# Side-chain replacements in a minibinder against XisI

The starting design is a helical minibinder of 67 residues, set against the XisI protein of Dulcicalothrix desertica.

Starting design: MKKNLSREEMISFLKKLQKRLGKYDGLFPVVKNPEKYSDEELQKYYDANYEVLMEEGMIDFIEELLQ

Target sequence: MEKLNYYNVVEKILQPYATTTVGEGTEVELIADRANGHYLIMFVGWRDEAQVYGSLIHIDIKNNQIWIQRDGTQEGISQQLVEAGVPKSDIVLGYRSPFVRQFTEFGVGVENKSEVKPLEGVRG

The two are predicted to dock like this:
Amino acid sequence: MEKLNYYNVVEKILQPYATTTVGEGTEVELIADRANGHYLIMFVGWRDEAQVYGSLIHIDIKNNQIWIQRDGTQEGISQQLVEAGVPKSDIVLGYRSPFVRQFTEFGVGVENKSEVKPLEGVRG
Amino acid sequence: MKKNLSREEMISFLKKLQKRLGKYDGLFPVVKNPEKYSDEELQKYYDANYEVLMEEGMIDFIEELLQ
């Protein structure tokens, strides 16, 4: 009877990362755009003379699939999604090339028609 | 620059990689019996695994697998 809501699953998985404390001068920010299905955990700040800026986690929910665009975690976002009951075919390792995705146990992704890619090898 | 390998070298590479993956087993391209792959399939699995190794920054490990 329980219906998986991928937005709720992703938000629940991300909460511990959003509350993680980091060193002085660096903040962790959760950016959650549920309406458009964009979720990021970002590092922002400065350590000495070097800017700290980047994503720890970037997840998009699109075409009824969960795209992992960035996974800087040690425990793995894909594993956590599987443990939460998300079918592997609905999980896309977005940080892997379309070529590599064809050889994993995860989904290859379904691209939006409005984002038709150029023919392979044309701009070689 | 990725090295061009013979069929036997690609099979050896993939077998060594599979023995060493451990906890990464589900995160790399799936390789079962590389000696049974066609030359075309073998090349594709080698290229895919090499790409993942490069993306993970495992350059010293690649060099080990090539020995």

The binder sits on the target mainly through its second helix. Its Lys44, Tyr45, Asp47 and Ala48 cover an aromatic patch formed by target Phe99 and Phe103. Further along, binder Glu51 and Val52 meet target Val100, while binder Glu55 and Glu56 form salt bridges with target Arg96. In the preceding binder loop, Pro29 rests on target Phe103 and Val30 shares a backbone hydrogen bond with it.

All structures and outcomes here are computed predictions, and none is measured. Each design is made from, and compared with, the best one so far, called the template.

1. The main finding for A48W is that it greatly weakens the predicted interaction with the target. In the template, Ala48 of helix 2 lies against target Phe99 and Phe103. With tryptophan there, the binder cannot be placed reliably. A methyl group lets the helix approach both rings closely, and the much larger indole probably has no room.

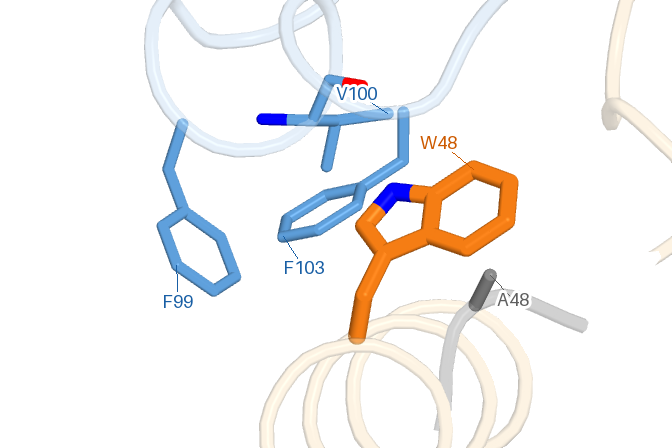
A48W is shown with target Phe99, Val100 and Phe103, with the old side chain in gray, the new one in orange and target residues in blue. Each close-up shows one of several predicted models, with close polar atoms joined by dashes; only those that persist from model to model count as bonds in the text.

2. Versus the template, E51D/E55Q is predicted to bind far worse. On helix 2, Glu51 hydrogen-bonds to target Ser97 and touches target Val100, while Glu55 pairs with target Arg96. The new design has no dependable binding position. Aspartate shortens the reach of one side chain and glutamine removes the charge of the other, but their effects cannot be separated.

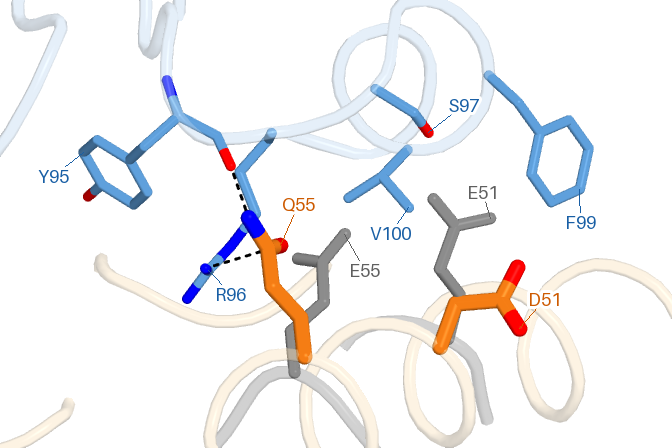
E51D/E55Q is shown with target Tyr95, Arg96, Ser97, Phe99 and Val100.

3. If E55R/E56H is applied to the binder, predicted binding drops sharply. Both helix 2 glutamates that pair with target Arg96 are removed, and no credible complex emerges. Arginine brings a positive charge toward another, and histidine is mostly neutral, so target Arg96 is probably left without a suitable partner.

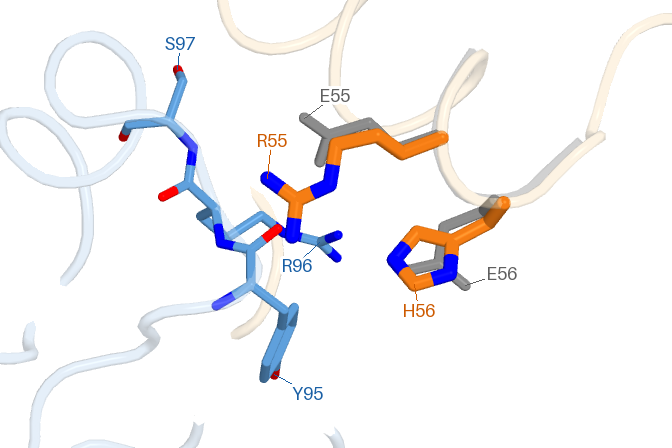
E55R/E56H is laid onto the template's pose beside target Tyr95, Arg96 and Ser97.

4. The next replacement is L17A. It is predicted to help binding, and this design becomes the template. Position 17 lies in helix 1, and neither side chain makes lasting contact with the target. Elsewhere, binder loop residue Asp25 gains a salt bridge and a backbone hydrogen bond with target Lys88, although it also comes near the like charge of target Glu105. The smaller side chain may act indirectly, letting the loop settle differently.

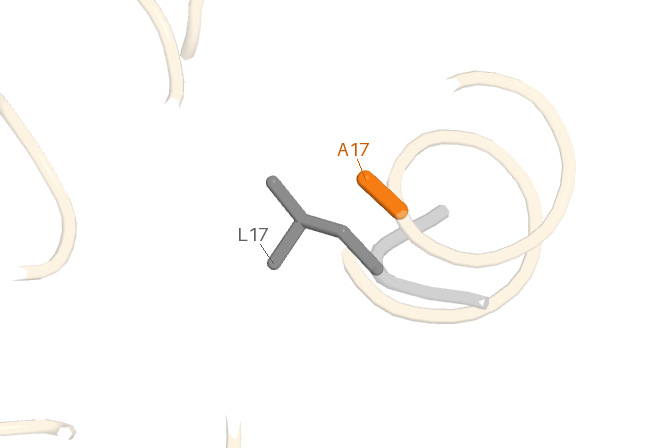
L17A is shown with no target residue close enough to draw.

5. Against the template, the E56K design loses heavily on predicted affinity. Glu56 of helix 2 forms a salt bridge with target Arg96, and with lysine in its place the binder's position becomes uncertain. The likely cause is that attraction turns into repulsion. This single replacement is enough even though binder Glu55 remains.

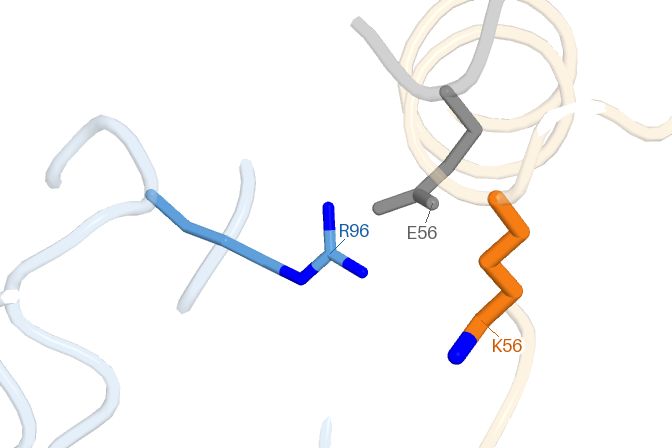
E56K is shown with target Arg96.

6. D25R/A48V renders the binder much less potent in modelled binding. In the template, loop residue Asp25 pairs with target Lys88, and Ala48 fits against target Phe99 and Phe103. No reliable arrangement is found for the new design. Arginine could repel the lysine, and branched valine could crowd the rings, as proposed for tryptophan. Either or both may be responsible.

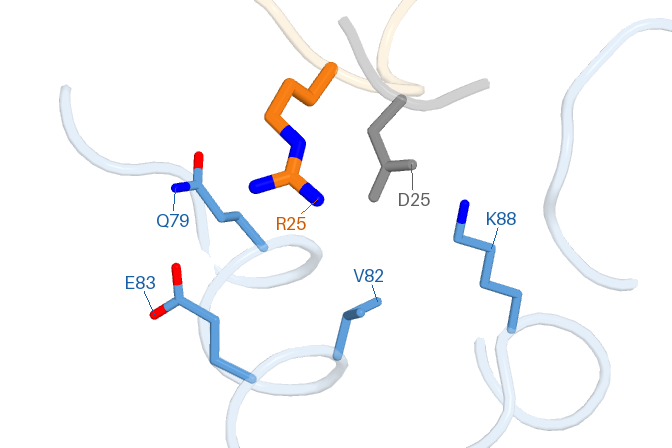
D25R is shown with target Gln79, Val82, Glu83 and Lys88.

7. The main finding for Y45R/E55D is that it strengthens the predicted interaction, and both helix 2 replacements join L17A in the template. Arg45 lies against target Phe103 as the tyrosine did, a role open to its long chain and flat guanidinium group. The shorter Asp55 only grazes target Arg96, so the salt bridge from this position appears dispensable while binder Glu56 is present. These contacts do not explain the gain, and neither replacement can be credited alone.

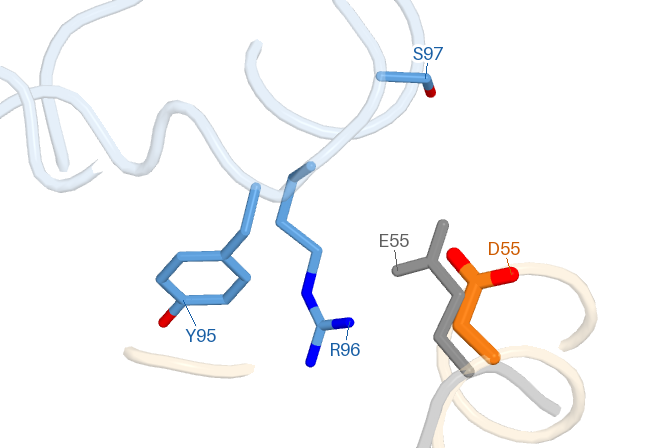
E55D is shown with target Tyr95, Arg96 and Ser97.

8. Versus the template, G26R/E51T is expected to bind far worse. Binder loop residue Gly26 shares a backbone hydrogen bond with target Glu105, and binder Glu51 reaches target Ser97 and Val100. After the replacements, the complex is too uncertain to assign contacts. Glycine may permit a loop shape that other residues disfavor, and threonine may be too short to stand in for glutamate.

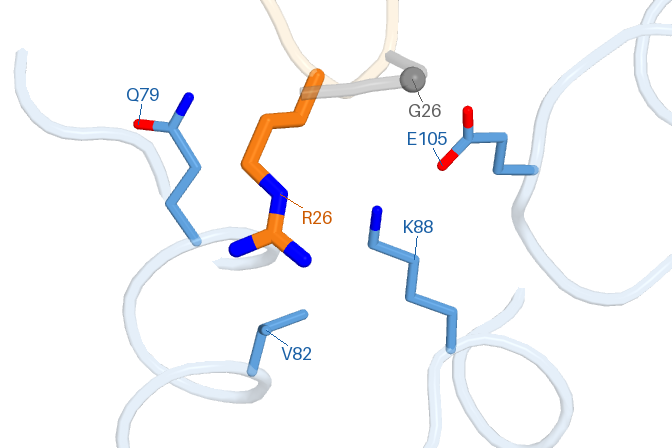
G26R is laid onto the template's pose beside target Gln79, Val82, Lys88 and Glu105.

9. If D25V/G26A is applied, predicted binding goes down. The binder loop loses the bonds from Asp25 to target Lys88 and from Gly26 to target Glu105. Neither new residue holds a consistent contact, and the binder shifts on the target. Valine cannot form the salt bridge, and even alanine's methyl group may restrict the loop.

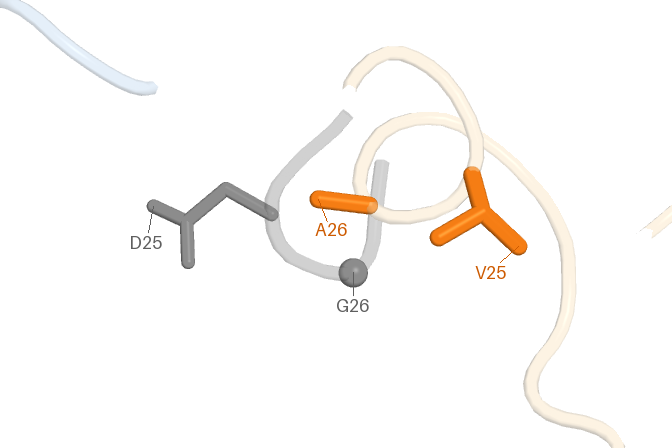
D25V/G26A is shown with the template laid onto the new pose and no target residue close enough to draw.

10. The next design carries Q43R/E56R. It is predicted to hurt binding severely. Of these helix 2 residues, Gln43 has no regular target partner, whereas Glu56 pairs with target Arg96. The altered binder finds no well-defined position. Charge reversal at position 56 is the likelier cause, given the result for E56K, although Q43R may contribute.

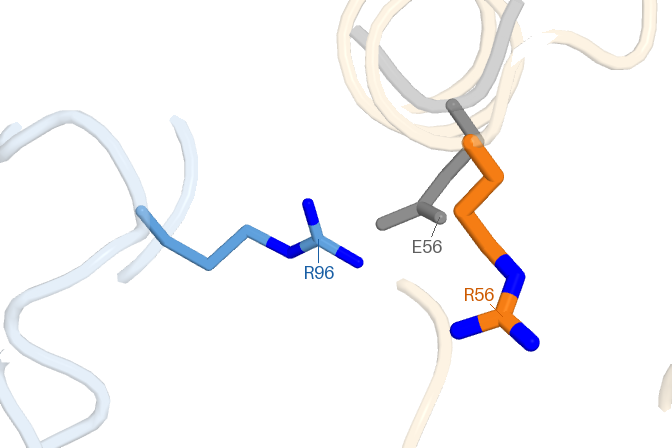
E56R is shown with target Arg96.

11. Against the template, the G26E/R45A design loses by a wide margin on computed affinity. In the binder loop, Glu26 gains a salt bridge with target Lys88, but it gives up the backbone bond to target Glu105 and places a like charge near that residue. On helix 2, Ala45 only brushes target Phe103. Binder Pro29 also leaves that ring, and binder Asp25 moves away from target Glu105. The new ion pair apparently cannot offset the lost backbone bond and packing.

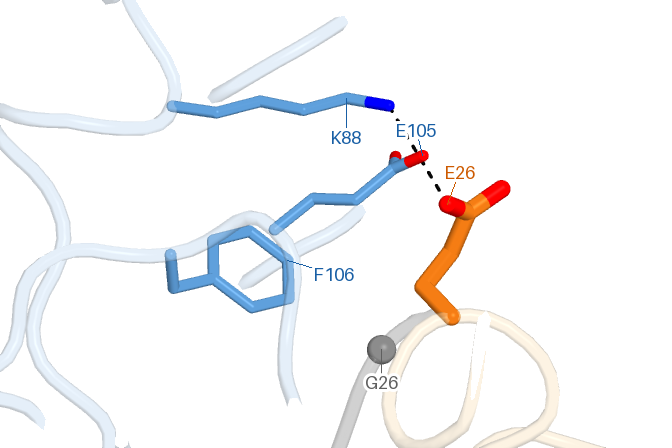
G26E is shown with target Lys88, Glu105 and Phe106, with the template laid onto the new pose.

12. L27K/E51K renders the binder much less potent in predicted binding. Binder loop residue Leu27 nestles against target Leu93 and Phe106, whereas Lys27 instead makes a backbone hydrogen bond with target Arg96. Binder Lys51 still touches target Val100 but no longer bonds to Ser97, and binder Gly26 loses its bond to target Glu105. A charged side chain probably suits the hydrophobic patch poorly, though the loss at position 51 may matter too.

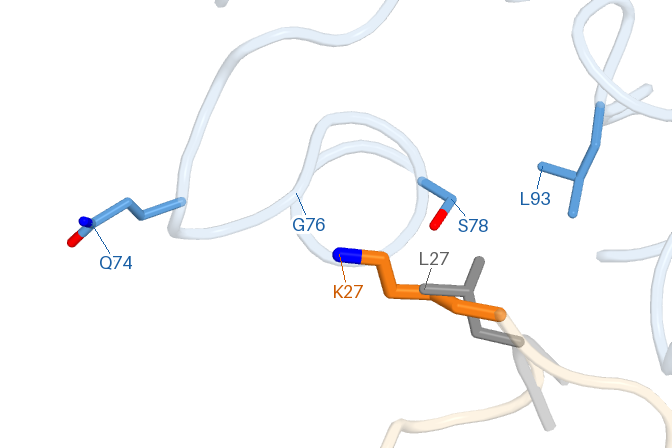
L27K is shown with target Gln74, Gly76, Ser78 and Leu93, with the template laid onto the new pose.

13. The main finding for D25L/L27A is that it greatly weakens the modelled interaction. The binder loop gives up both the carboxylate that pairs with target Lys88 and the leucine that covers target Leu93 and Phe106, and no trustworthy placement results. Alanine is probably too small for that patch, and a leucine two positions earlier does not appear to compensate.

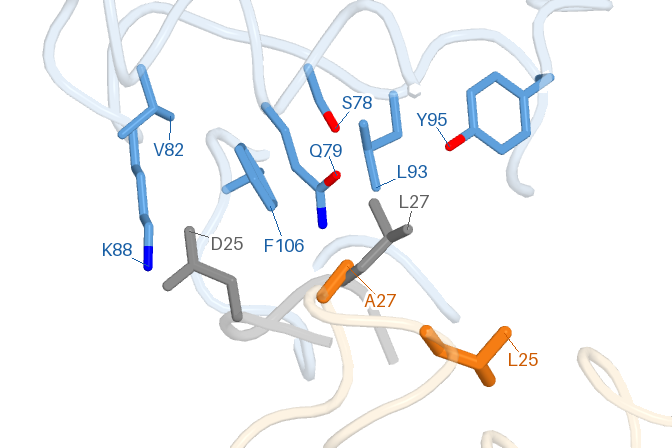
D25L/L27A is laid onto the template's pose beside target residues including Lys88, Leu93, Tyr95 and Phe106.

14. Versus the template, F28Y/L66Y is predicted to bind better, and both replacements are carried forward. In the binder loop, Tyr28 makes only glancing contact with target Arg96, Phe103 and Thr104, as the phenylalanine did. Position 66, in helix 3, has no persistent target contact before or after, and binder Pro29 loses its contact with target Phe103. The contacts do not account for the gain or show which replacement produces it.

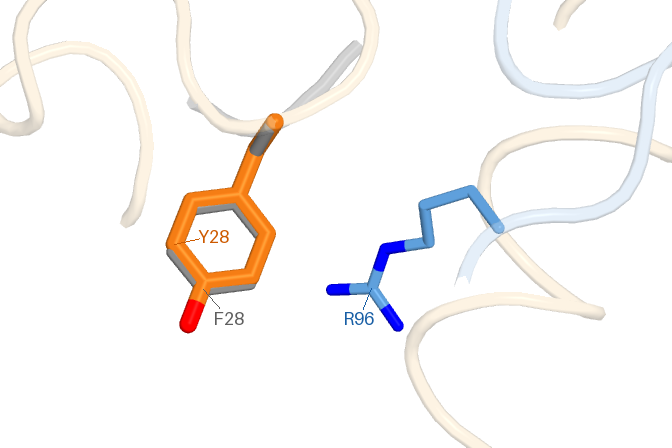
F28Y is shown with target Arg96.

15. If L21K/E40D is applied, computed binding falls. Neither position 21 in helix 1 nor position 40 in helix 2 engages the target steadily in either design. Even so, binder Asp25 loses both bonds to target Lys88 and its proximity to target Glu105. As with L17A, a change outside the interface seems to alter how the loop is presented.

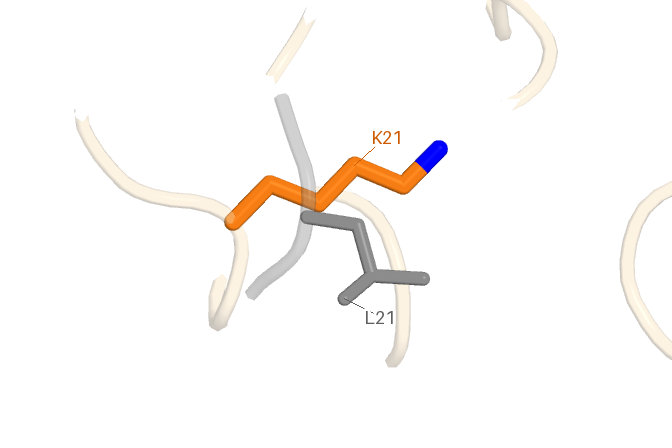
L21K is shown with no target residue close enough to draw.

16. The next design carries D25Y/K44R. It is predicted to hurt binding severely. In the template, loop residue Asp25 holds target Lys88, and Lys44 of helix 2 lies across target Phe99 and Phe103. Neither new residue keeps a stable contact, and binder Leu27 also parts from target Phe106. Tyrosine lacks the charge for the salt bridge, while arginine keeps lysine's charge but changes its shape. The share of each in the loss is unresolved.

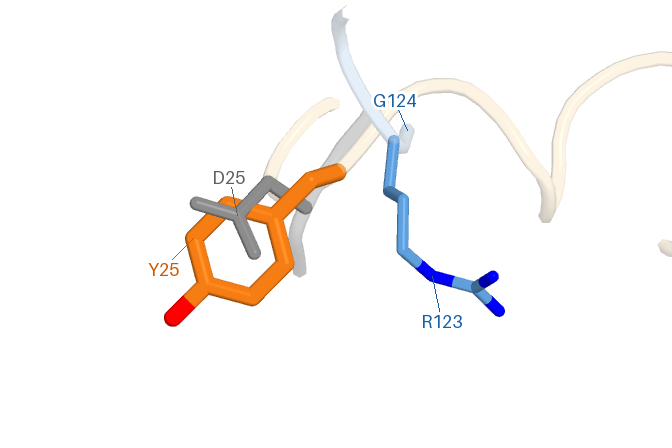
D25Y is shown with target Arg123 and Gly124, with the template laid onto the new pose.

The best design overall is design 14, which carries L17A/F28Y/Y45R/E55D/L66Y. It is predicted to bind far better than the starting design, and its interface is modelled with confidence.

Final design: MKKNLSREEMISFLKKAQKRLGKYDGLYPVVKNPEKYSDEELQKRYDANYEVLMDEGMIDFIEELYQ

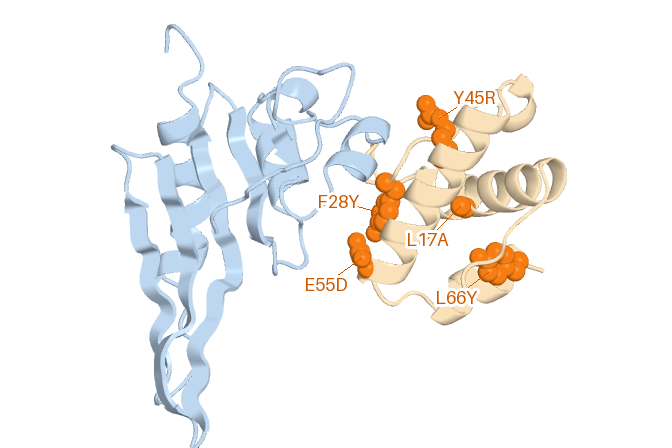
The final complex is shown with the target in pale blue, the binder in pale orange and the side chains that differ from the start as orange spheres.

The predictions favor a binder that holds XisI with both helix 2 and the preceding loop. On the helix, they favor a small residue at position 48 against target Phe99 and Phe103, with Lys44, Arg45 and Asp47 around it. Binder Glu51 supplies the reach to bond with target Ser97, and binder Val52 adds nonpolar contact with target Val100 and Arg96. Position 56 is best kept acidic for target Arg96, whereas the salt bridge from position 55 can be spared.

In the loop, the predictions favor aspartate at position 25 for target Lys88, glycine at 26 for the backbone bond to target Glu105, and a leucine-sized hydrophobic residue at 27 for target Leu93 and Phe106. Binder Val30 keeps its backbone bond to target Phe103. The preferences at positions 25 to 27, 44, 45 and 51 rest on paired replacements and are less certain, and those at 30, 47 and 52 rest on contacts alone.

The predictions disfavor bulk at position 48, positive charge at 56, and replacements that dislodge the loop. Positions with little or no target contact remain worth exploring, since they can move predicted binding in either direction.